# Fitting a helical minibinder to the protein component of ribonuclease P

How do you cover a patch of hydrophobic side chains that is laced with lysine and arginine? That is the problem posed by this site on our target, the protein component of ribonuclease P. A binder has to shield nonpolar surface from water while leaving the nearby charges solvated or paired.

Here is the target: MKNSLSQDKDILRVLKQRPLFFPYFTVKMANNNEKTYRYTIIISKKAHKLAVQRNKIKRRIRAIINGNQEKIRICDFVISVKKQVYNIEPQQQREEIRKILLKSKILNV

And here is our starting binder, 79 residues long: EEEEIEEEFEDFLDEALDMMEFYMAIRKDGDDSSSTFIKIVIDFFLWGFEDLMDAAPDSESRKEIKKLFKKFLEILESQ

Predicted structure:
């Protein structure tokens, strides 16, 4: 997967950082020494038992990141998905995803 | 108000469990990694406690938040 944060040591380094808490997501981020951003998305079966539904929210997050890739800060980040995201419609999910990327300063405008 | 605080606390518990499950799925061998991850979970709860305390509207809410986190720490120590 493009721009994947995949090595366990890199993921742990980001997970050590102070979280930014939002209503539907939690964001953790750390500086890196890479030429690009890298990220991973955490969502468990507790958020939704159906893998199809978990994959849908992952795809929405990836689509917004990829659609703004020139404006993404060069850093490592982790997005944790809360179960409450399934209480809102897909269009609102997309709006909330953009909002947290802006508020965390991962997305520059 | 007291119900909202308990819901936010339960959300922190759920996220800590999600991080635990994620780490167990990706981890490689090593006792040092396990103790580091336990510290990550504890720090996550302390930051959640700080966030709830900063947002608390009155001393009664602060008292409830402290009570909930004290119960969590007791459960963690019994492990």
């Amino acid at each position: 997967m493009k721009n994947s944060l995949s090595q366990d040591k890199d993921i742990l380094r980001v997970l050590k950082q102070r979280p930014l808490f939002f209503p539907y997501f939690t964001v953790k981020m750390a500086n890196n020494n890479e030429k690009t951003y890298r990220y991973t998305i955490i969502i468990s079966k507790k958020a939704h038992k159906l893998a199809v539904q978990r994959n849908k929210i992952k795809r929405r997050i990836r689509a917004i990141i990829n659609g703004n890739q020139e404006k993404i800060r060069i850093c490592d980040f982790v997005i944790s998905v809360k179960k409450q995201v399934y209480n809102i419609e897909p269009q609102q999910q997309r709006e909330e995803i953009r909002k947290i990327l802006l508020k965390s300063k991962i997305l520059n405008v | 108000e007291e119900e909202e605080i308990e819901e936010e606390f339960e959300d922190f518990l759920d996220e800590a469990l999600d991080m635990m499950e994620f780490y167990m799925a990706i981890r490689k061998d090593g006792d040092d990694s396990s103790s580091t991850f336990i510290k990550i979970v504890i720090d996550f709860f302390l930051w959640g406690f700080e966030d709830l305390m900063d947002a608390a509207p009155d001393s009664e809410s602060r008292k409830e938040i402290k009570k909930l986190f004290k119960k969590f720490l007791e459960i963690l120590e019994s492990q």

Every structure and outcome we discuss is a computed prediction, plausible but untested by experiment. Each candidate is made from, and compared with, the best design so far, which we call the template. Mutations are always in the binder, and they carry forward only when a candidate outperforms the template.

## Phe49 to Tyr

We begin in the binder's second helix with Phe49 to Tyr. The phenylalanine has no lasting contact with the target.

The candidate underperforms in silico and cannot be placed reliably on the target. The contacts do not explain why an added hydroxyl matters here.

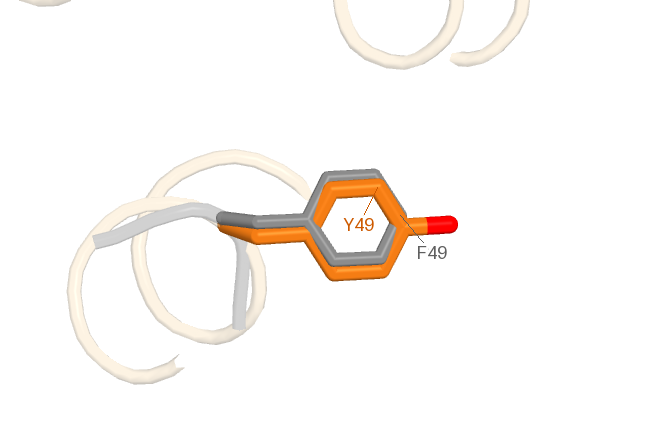
Phe49 to Tyr, with the old side chain gray and the new one orange; target residues, blue in close-ups, are too distant to appear here. Each close-up shows one of several predicted models, with close polar atoms joined by dashes; the description keeps to bonds found in a majority of the models.

## Leu17 to His, Arg27 to Gln, Asp51 to Glu

Leu17 and Arg27 only graze the target, at Lys46 and Asp8 respectively, while Asp51 rests against its Phe21.

With histidine, glutamine and glutamate in their places, predicted binding is weaker and the new contacts are uncertain. Histidine may support the helix less well than leucine, but we cannot separate the mutations.

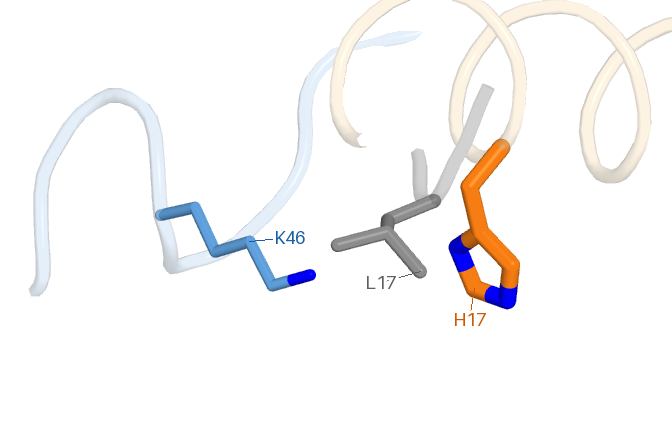
Leu17 to His, overlaid on the template's pose beside target Lys46.

## Phe12 to Tyr, Glu15 to Asp, Lys28 to Glu

Phe12 lies against target Phe21, Glu15 hydrogen-bonds to target Thr26, and the binder's Lys28 brushes target Asp8.

This combination is predicted to bind worse, with no dependable placement. Possible causes include a poorly accommodated tyrosine hydroxyl, a repositioned carboxylate at 15, and repulsion between the new Glu28 and target Asp8.

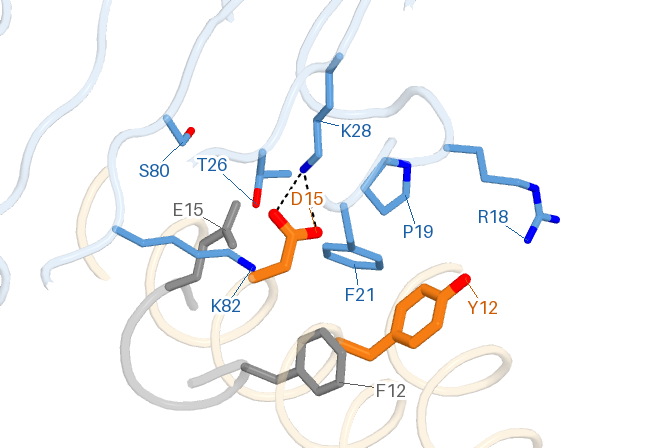
Glu15 to Asp and Phe12 to Tyr, with target residues including Phe21, Thr26 and Lys28.

## Asp14 to Gln, Glu21 to Leu, Ile26 to Lys

In the first helix, Asp14 and Glu21 skim the target's Lys83 and Ser44. Ile26 sits against its Asp8 and Ile11.

The candidate underperforms in silico, and its position on the target is unresolved. Lysine could in principle pair with target Asp8, but may be a poor neighbor for Ile11. Removing acids near a basic surface could also contribute.

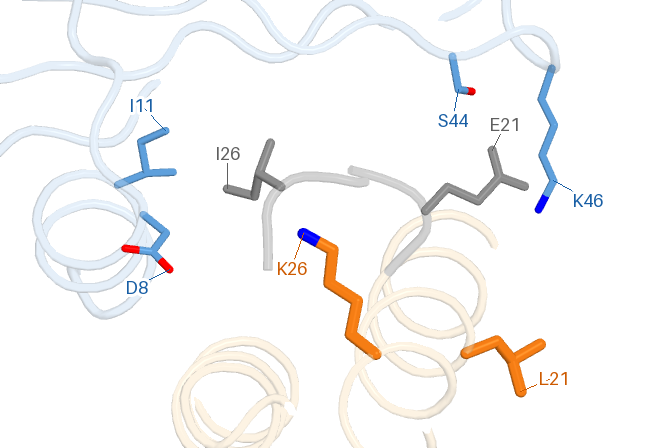
Ile26 to Lys and Glu21 to Leu, overlaid on the template's pose with target Asp8, Ile11, Ser44 and Lys46.

## Glu21 to Gln, Gly48 to Asp

Both original residues make only glancing contact, Glu21 with target Ser44 and Gly48 with target Phe21.

Predicted binding weakens, and no trustworthy arrangement emerges. One reading is that glycine leaves room for the target's aromatic ring, where aspartate adds bulk and charge, though the glutamine may share the blame.

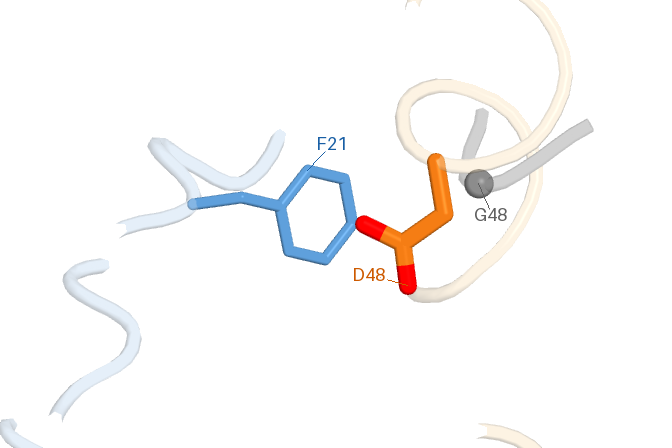
Gly48 to Asp, overlaid on the template's pose beside target Phe21.

## Phe22 to Leu, Arg27 to Met, Lys28 to Asn

Phe22 nestles against the target's Ile11 and Ile42. In the binder's loop, Arg27 and Lys28 just reach target Asp8.

Together the mutations give weaker predicted binding and an ill-defined interface. Leucine may fill the space by the isoleucines less fully, and the loop also loses positive charge near an acid.

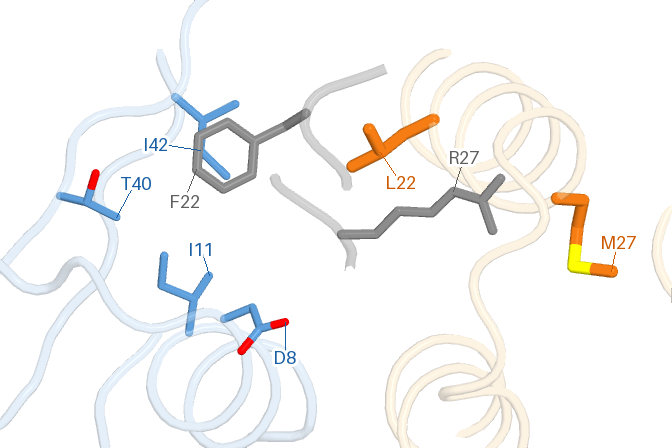
Phe22 to Leu and Arg27 to Met, overlaid on the template's pose with target Asp8, Ile11, Thr40 and Ile42.

## Ile26 to Leu, Thr36 to Ser, Gly48 to Ile

Ile26 contacts the target's Asp8 and Ile11, while Thr36 and Gly48 lie at the fringes of its Lys16 and Phe21.

This candidate is predicted to bind worse, and we cannot trust its contacts. The first two mutations are conservative, so crowding at 48 is a tempting explanation, but it is not tested alone.

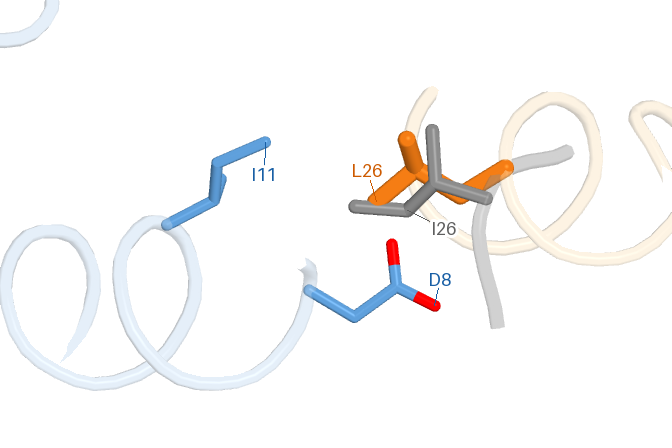
Ile26 to Leu beside target Asp8 and Ile11.

## Ile40 to Gln, Trp47 to Leu

Ile40 touches the target's Leu12, Leu15 and Lys16. Trp47 spreads along the target's chain from Lys16 through Pro19.

The pair underperforms in silico, leaving no clear binding mode. Both mutations plausibly reduce nonpolar coverage, since glutamine is polar and leucine cannot span what an indole ring does.

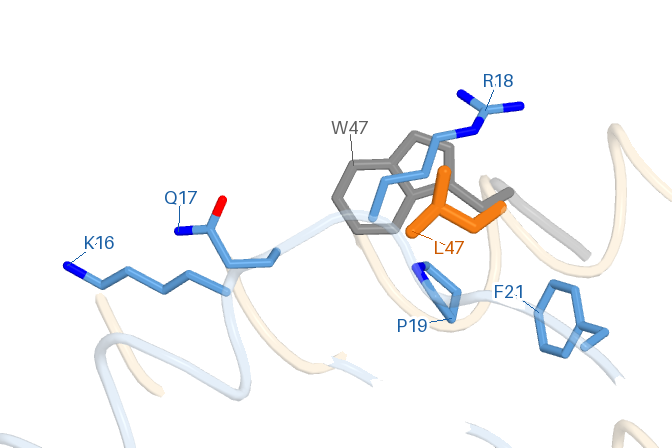
Trp47 to Leu, overlaid on the template's pose with target Lys16 through Pro19 and Phe21.

## Phe44 to Asp, Gly48 to Gln

Phe44 leans on the target's Pro19 and Phe21. Gly48, a helical turn away, grazes that same Phe21.

Here predicted binding is weaker and the docking uncertain. Burying a carboxylate against nonpolar rings is probably costly, and glutamine may crowd the space glycine leaves open.

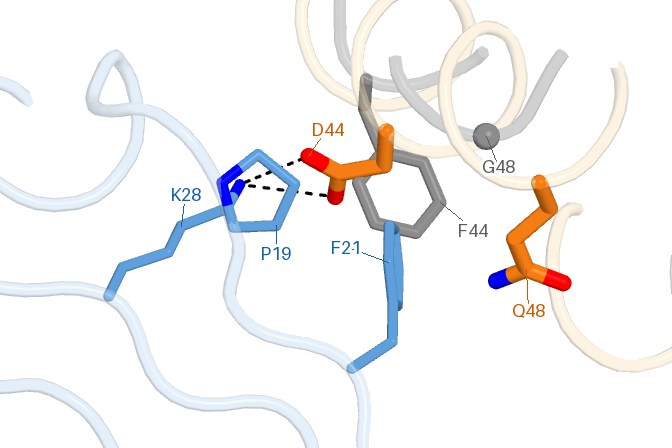
Phe44 to Asp and Gly48 to Gln, with target Pro19, Phe21 and Lys28.

## Tyr23 to Arg, Thr36 to Ala, Ile40 to Val

These residues face one target helix. Tyr23 meets its Leu12, Thr36 brushes its Lys16, and Ile40 covers both of those along with Leu15.

The mutated binder is predicted to bind worse and finds no convincing position. Trading a ring for a charge while trimming the isoleucine may leave the target's leucines less well covered.

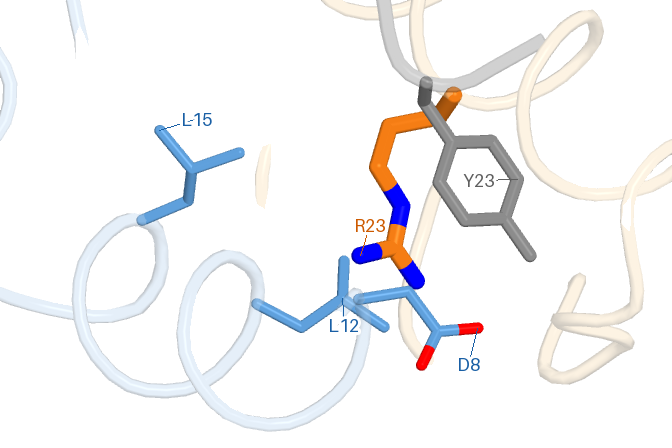
Tyr23 to Arg, overlaid on the template's pose with target Asp8, Leu12 and Leu15.

## Phe22 to Lys

Now consider a single mutation, Phe22 to Lys, at the ring that meets the target's Ile11 and Ile42.

It underperforms in silico. The new contacts are unreliable, but this time we know which mutation is responsible. The likely reason is that the isoleucines lose a broad nonpolar partner and offer nothing to lysine's charge.

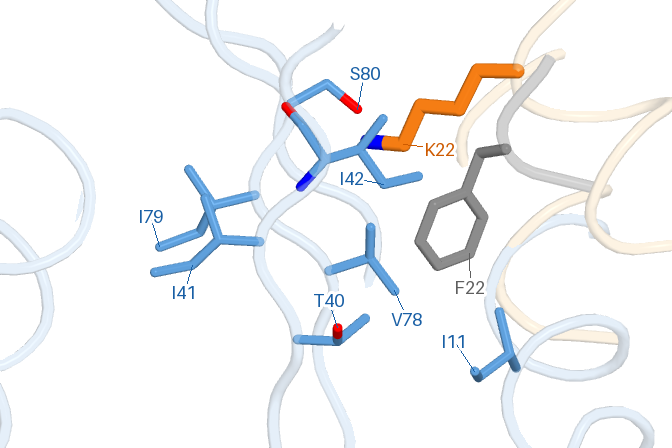
Phe22 to Lys, with target residues including Ile11, Thr40, Ile42 and Ser80.

## Met19 to Leu, Phe37 to Tyr

Met19 lightly touches the target's Lys28, and Phe37 has no persistent partner on the target.

Predicted binding is weaker, without a well-defined complex. Such sparse contacts explain little, though branched leucine might fit less easily than flexible methionine.

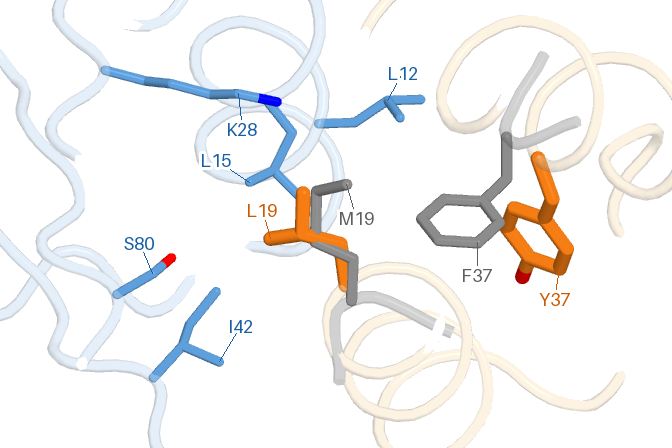
Met19 to Leu and Phe37 to Tyr, with target residues including Leu15, Lys28 and Ile42.

## Glu15 to Asp

Glu15 to Asp now comes alone. The glutamate both rests on target Thr26 and hydrogen-bonds to it.

The candidate is predicted to bind worse, and its placement is doubtful. The charge is unchanged, so perhaps aspartate holds it in an awkward spot, or suits the helix less well.

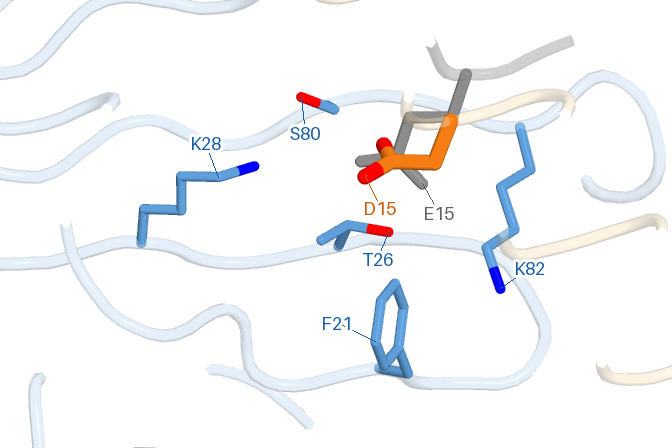
Glu15 to Asp, with target Phe21, Thr26, Lys28, Ser80 and Lys82.

## Leu17 to Gly, Phe22 to Trp, Trp47 to Glu

Leu17 skims target Lys46, Phe22 meets target Ile11 and Ile42, and Trp47 lies across target Lys16 through Pro19.

In silico, this set underperforms and yields no reliable interface. Each mutation is suspect: glycine can loosen a helix, tryptophan may be too large at 22, and glutamate removes the aromatic surface at 47.

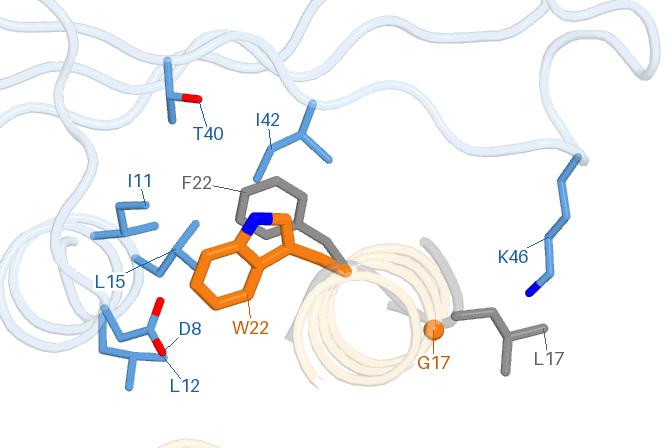
Phe22 to Trp and Leu17 to Gly, with target residues including Ile11, Ile42 and Lys46.

## Asp51 to Tyr

Asp51 to Tyr replaces a carboxylate that rests against target Phe21.

The candidate outperforms the template in silico and takes its place. Tyr51 keeps the contact with target Phe21, which binder Trp47 now also reaches, and binder Glu15 gains contact with target Ser80. An aromatic ring is probably a better neighbor for phenylalanine than an acid, consistent with the earlier candidate carrying Glu51.

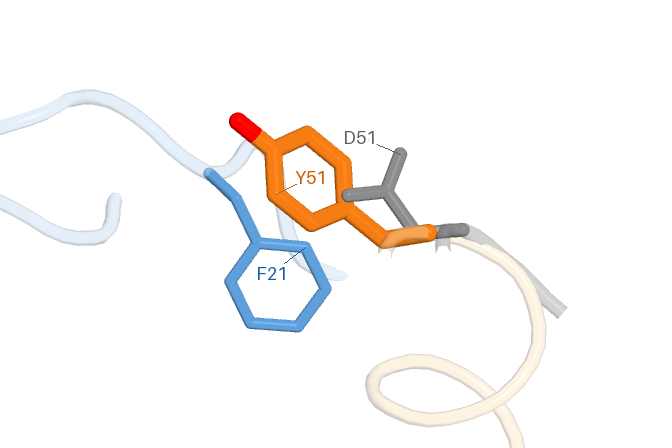
Asp51 to Tyr beside target Phe21.

## Glu15 to Thr, Phe45 to Leu

In the template carrying Tyr51, Glu15 hydrogen-bonds to target Thr26 and touches both it and Ser80. Phe45 makes no sustained target contact.

Predicted binding is far stronger, so both mutations are kept. Thr15 still touches target Thr26, without the hydrogen bond or the Ser80 contact, and Leu45 stays off the interface. Elsewhere, binder Asp18 gains a salt bridge to target Lys46, and Met19 settles against the target's Leu15 and Lys28, while binder Ile40 loses Leu15.

A compact, neutral residue at 15 may let the first helix seat better, which the short but charged aspartate might not allow. Leu45 could also contribute through the binder's own packing.

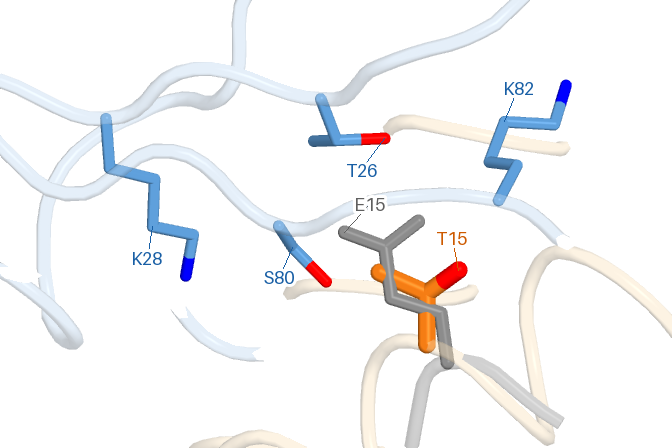
Glu15 to Thr, with target Thr26, Lys28, Ser80 and Lys82.

## Ile5 to Leu, Asp11 to Ser, Asp14 to Glu

In the current template, Ile5 has no regular target contact. Asp11 touches target Lys82 and hydrogen-bonds to target Gln84, while Asp14 lies against target Lys46 and forms a salt bridge with it.

The candidate is predicted to bind better and becomes the template. Leu5 remains off the interface, Ser11 only grazes target Lys82, and Glu14 touches target Lys46 without the salt bridge. Polar interactions are lost, so the contacts do not explain the gain. Leucine and glutamate favor helices more than the residues they replace, which might help.

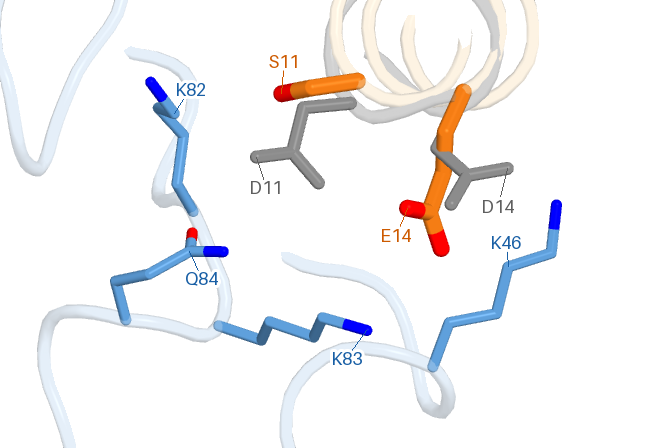
Asp11 to Ser and Asp14 to Glu, with target Lys46, Lys82, Lys83 and Gln84.

## What this target wants from a binder

That template is our best design, predicted to bind far better than the start and modelled with a confident interface. It carries Ile5 to Leu, Asp11 to Ser, Asp14 to Glu, Glu15 to Thr, Phe45 to Leu and Asp51 to Tyr.

Here is its sequence: EEEELEEEFESFLETALDMMEFYMAIRKDGDDSSSTFIKIVIDFLLWGFEYLMDAAPDSESRKEIKKLFKKFLEILESQ

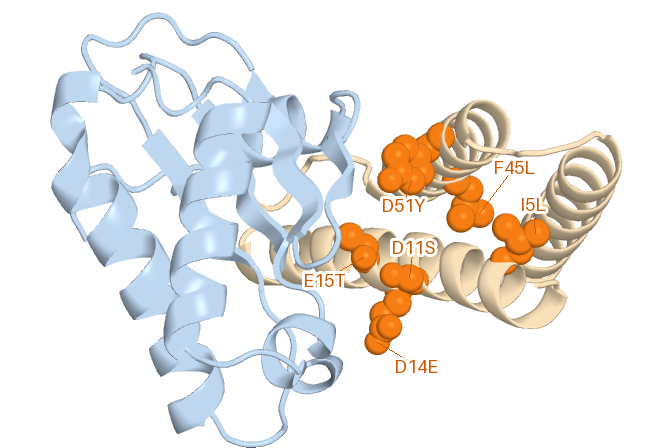
The final complex, with the target pale blue, the binder pale orange and the side chains that differ from the start as orange spheres.

The predictions favor aromatic side chains around the target's Phe21, supplied by binder Phe12, Phe44, Trp47 and Tyr51. They also favor hydrophobic cover for the target's Ile11, Leu12, Leu15 and Ile42, from binder Met19, Phe22, Tyr23 and Ile26, with Ile40 against target Lys16. Single mutations make the clearest case for the rings at 22 and 51.

Acids appear useful where they have partners: binder Asp18 with target Ser44 and Lys46, and binder Glu50 with target Arg18. Opposite target Thr26, the favored design has a small, neutral threonine at 15.

The predictions argue against lysine at binder position 22 and aspartate at 15 or 51. More tentatively, because those mutations come in groups, they discourage charge at 26 or 44, losing the ring at 47, and anything larger than glycine at 48. Even on this basic target, they favor covering the nonpolar surface and placing acids selectively.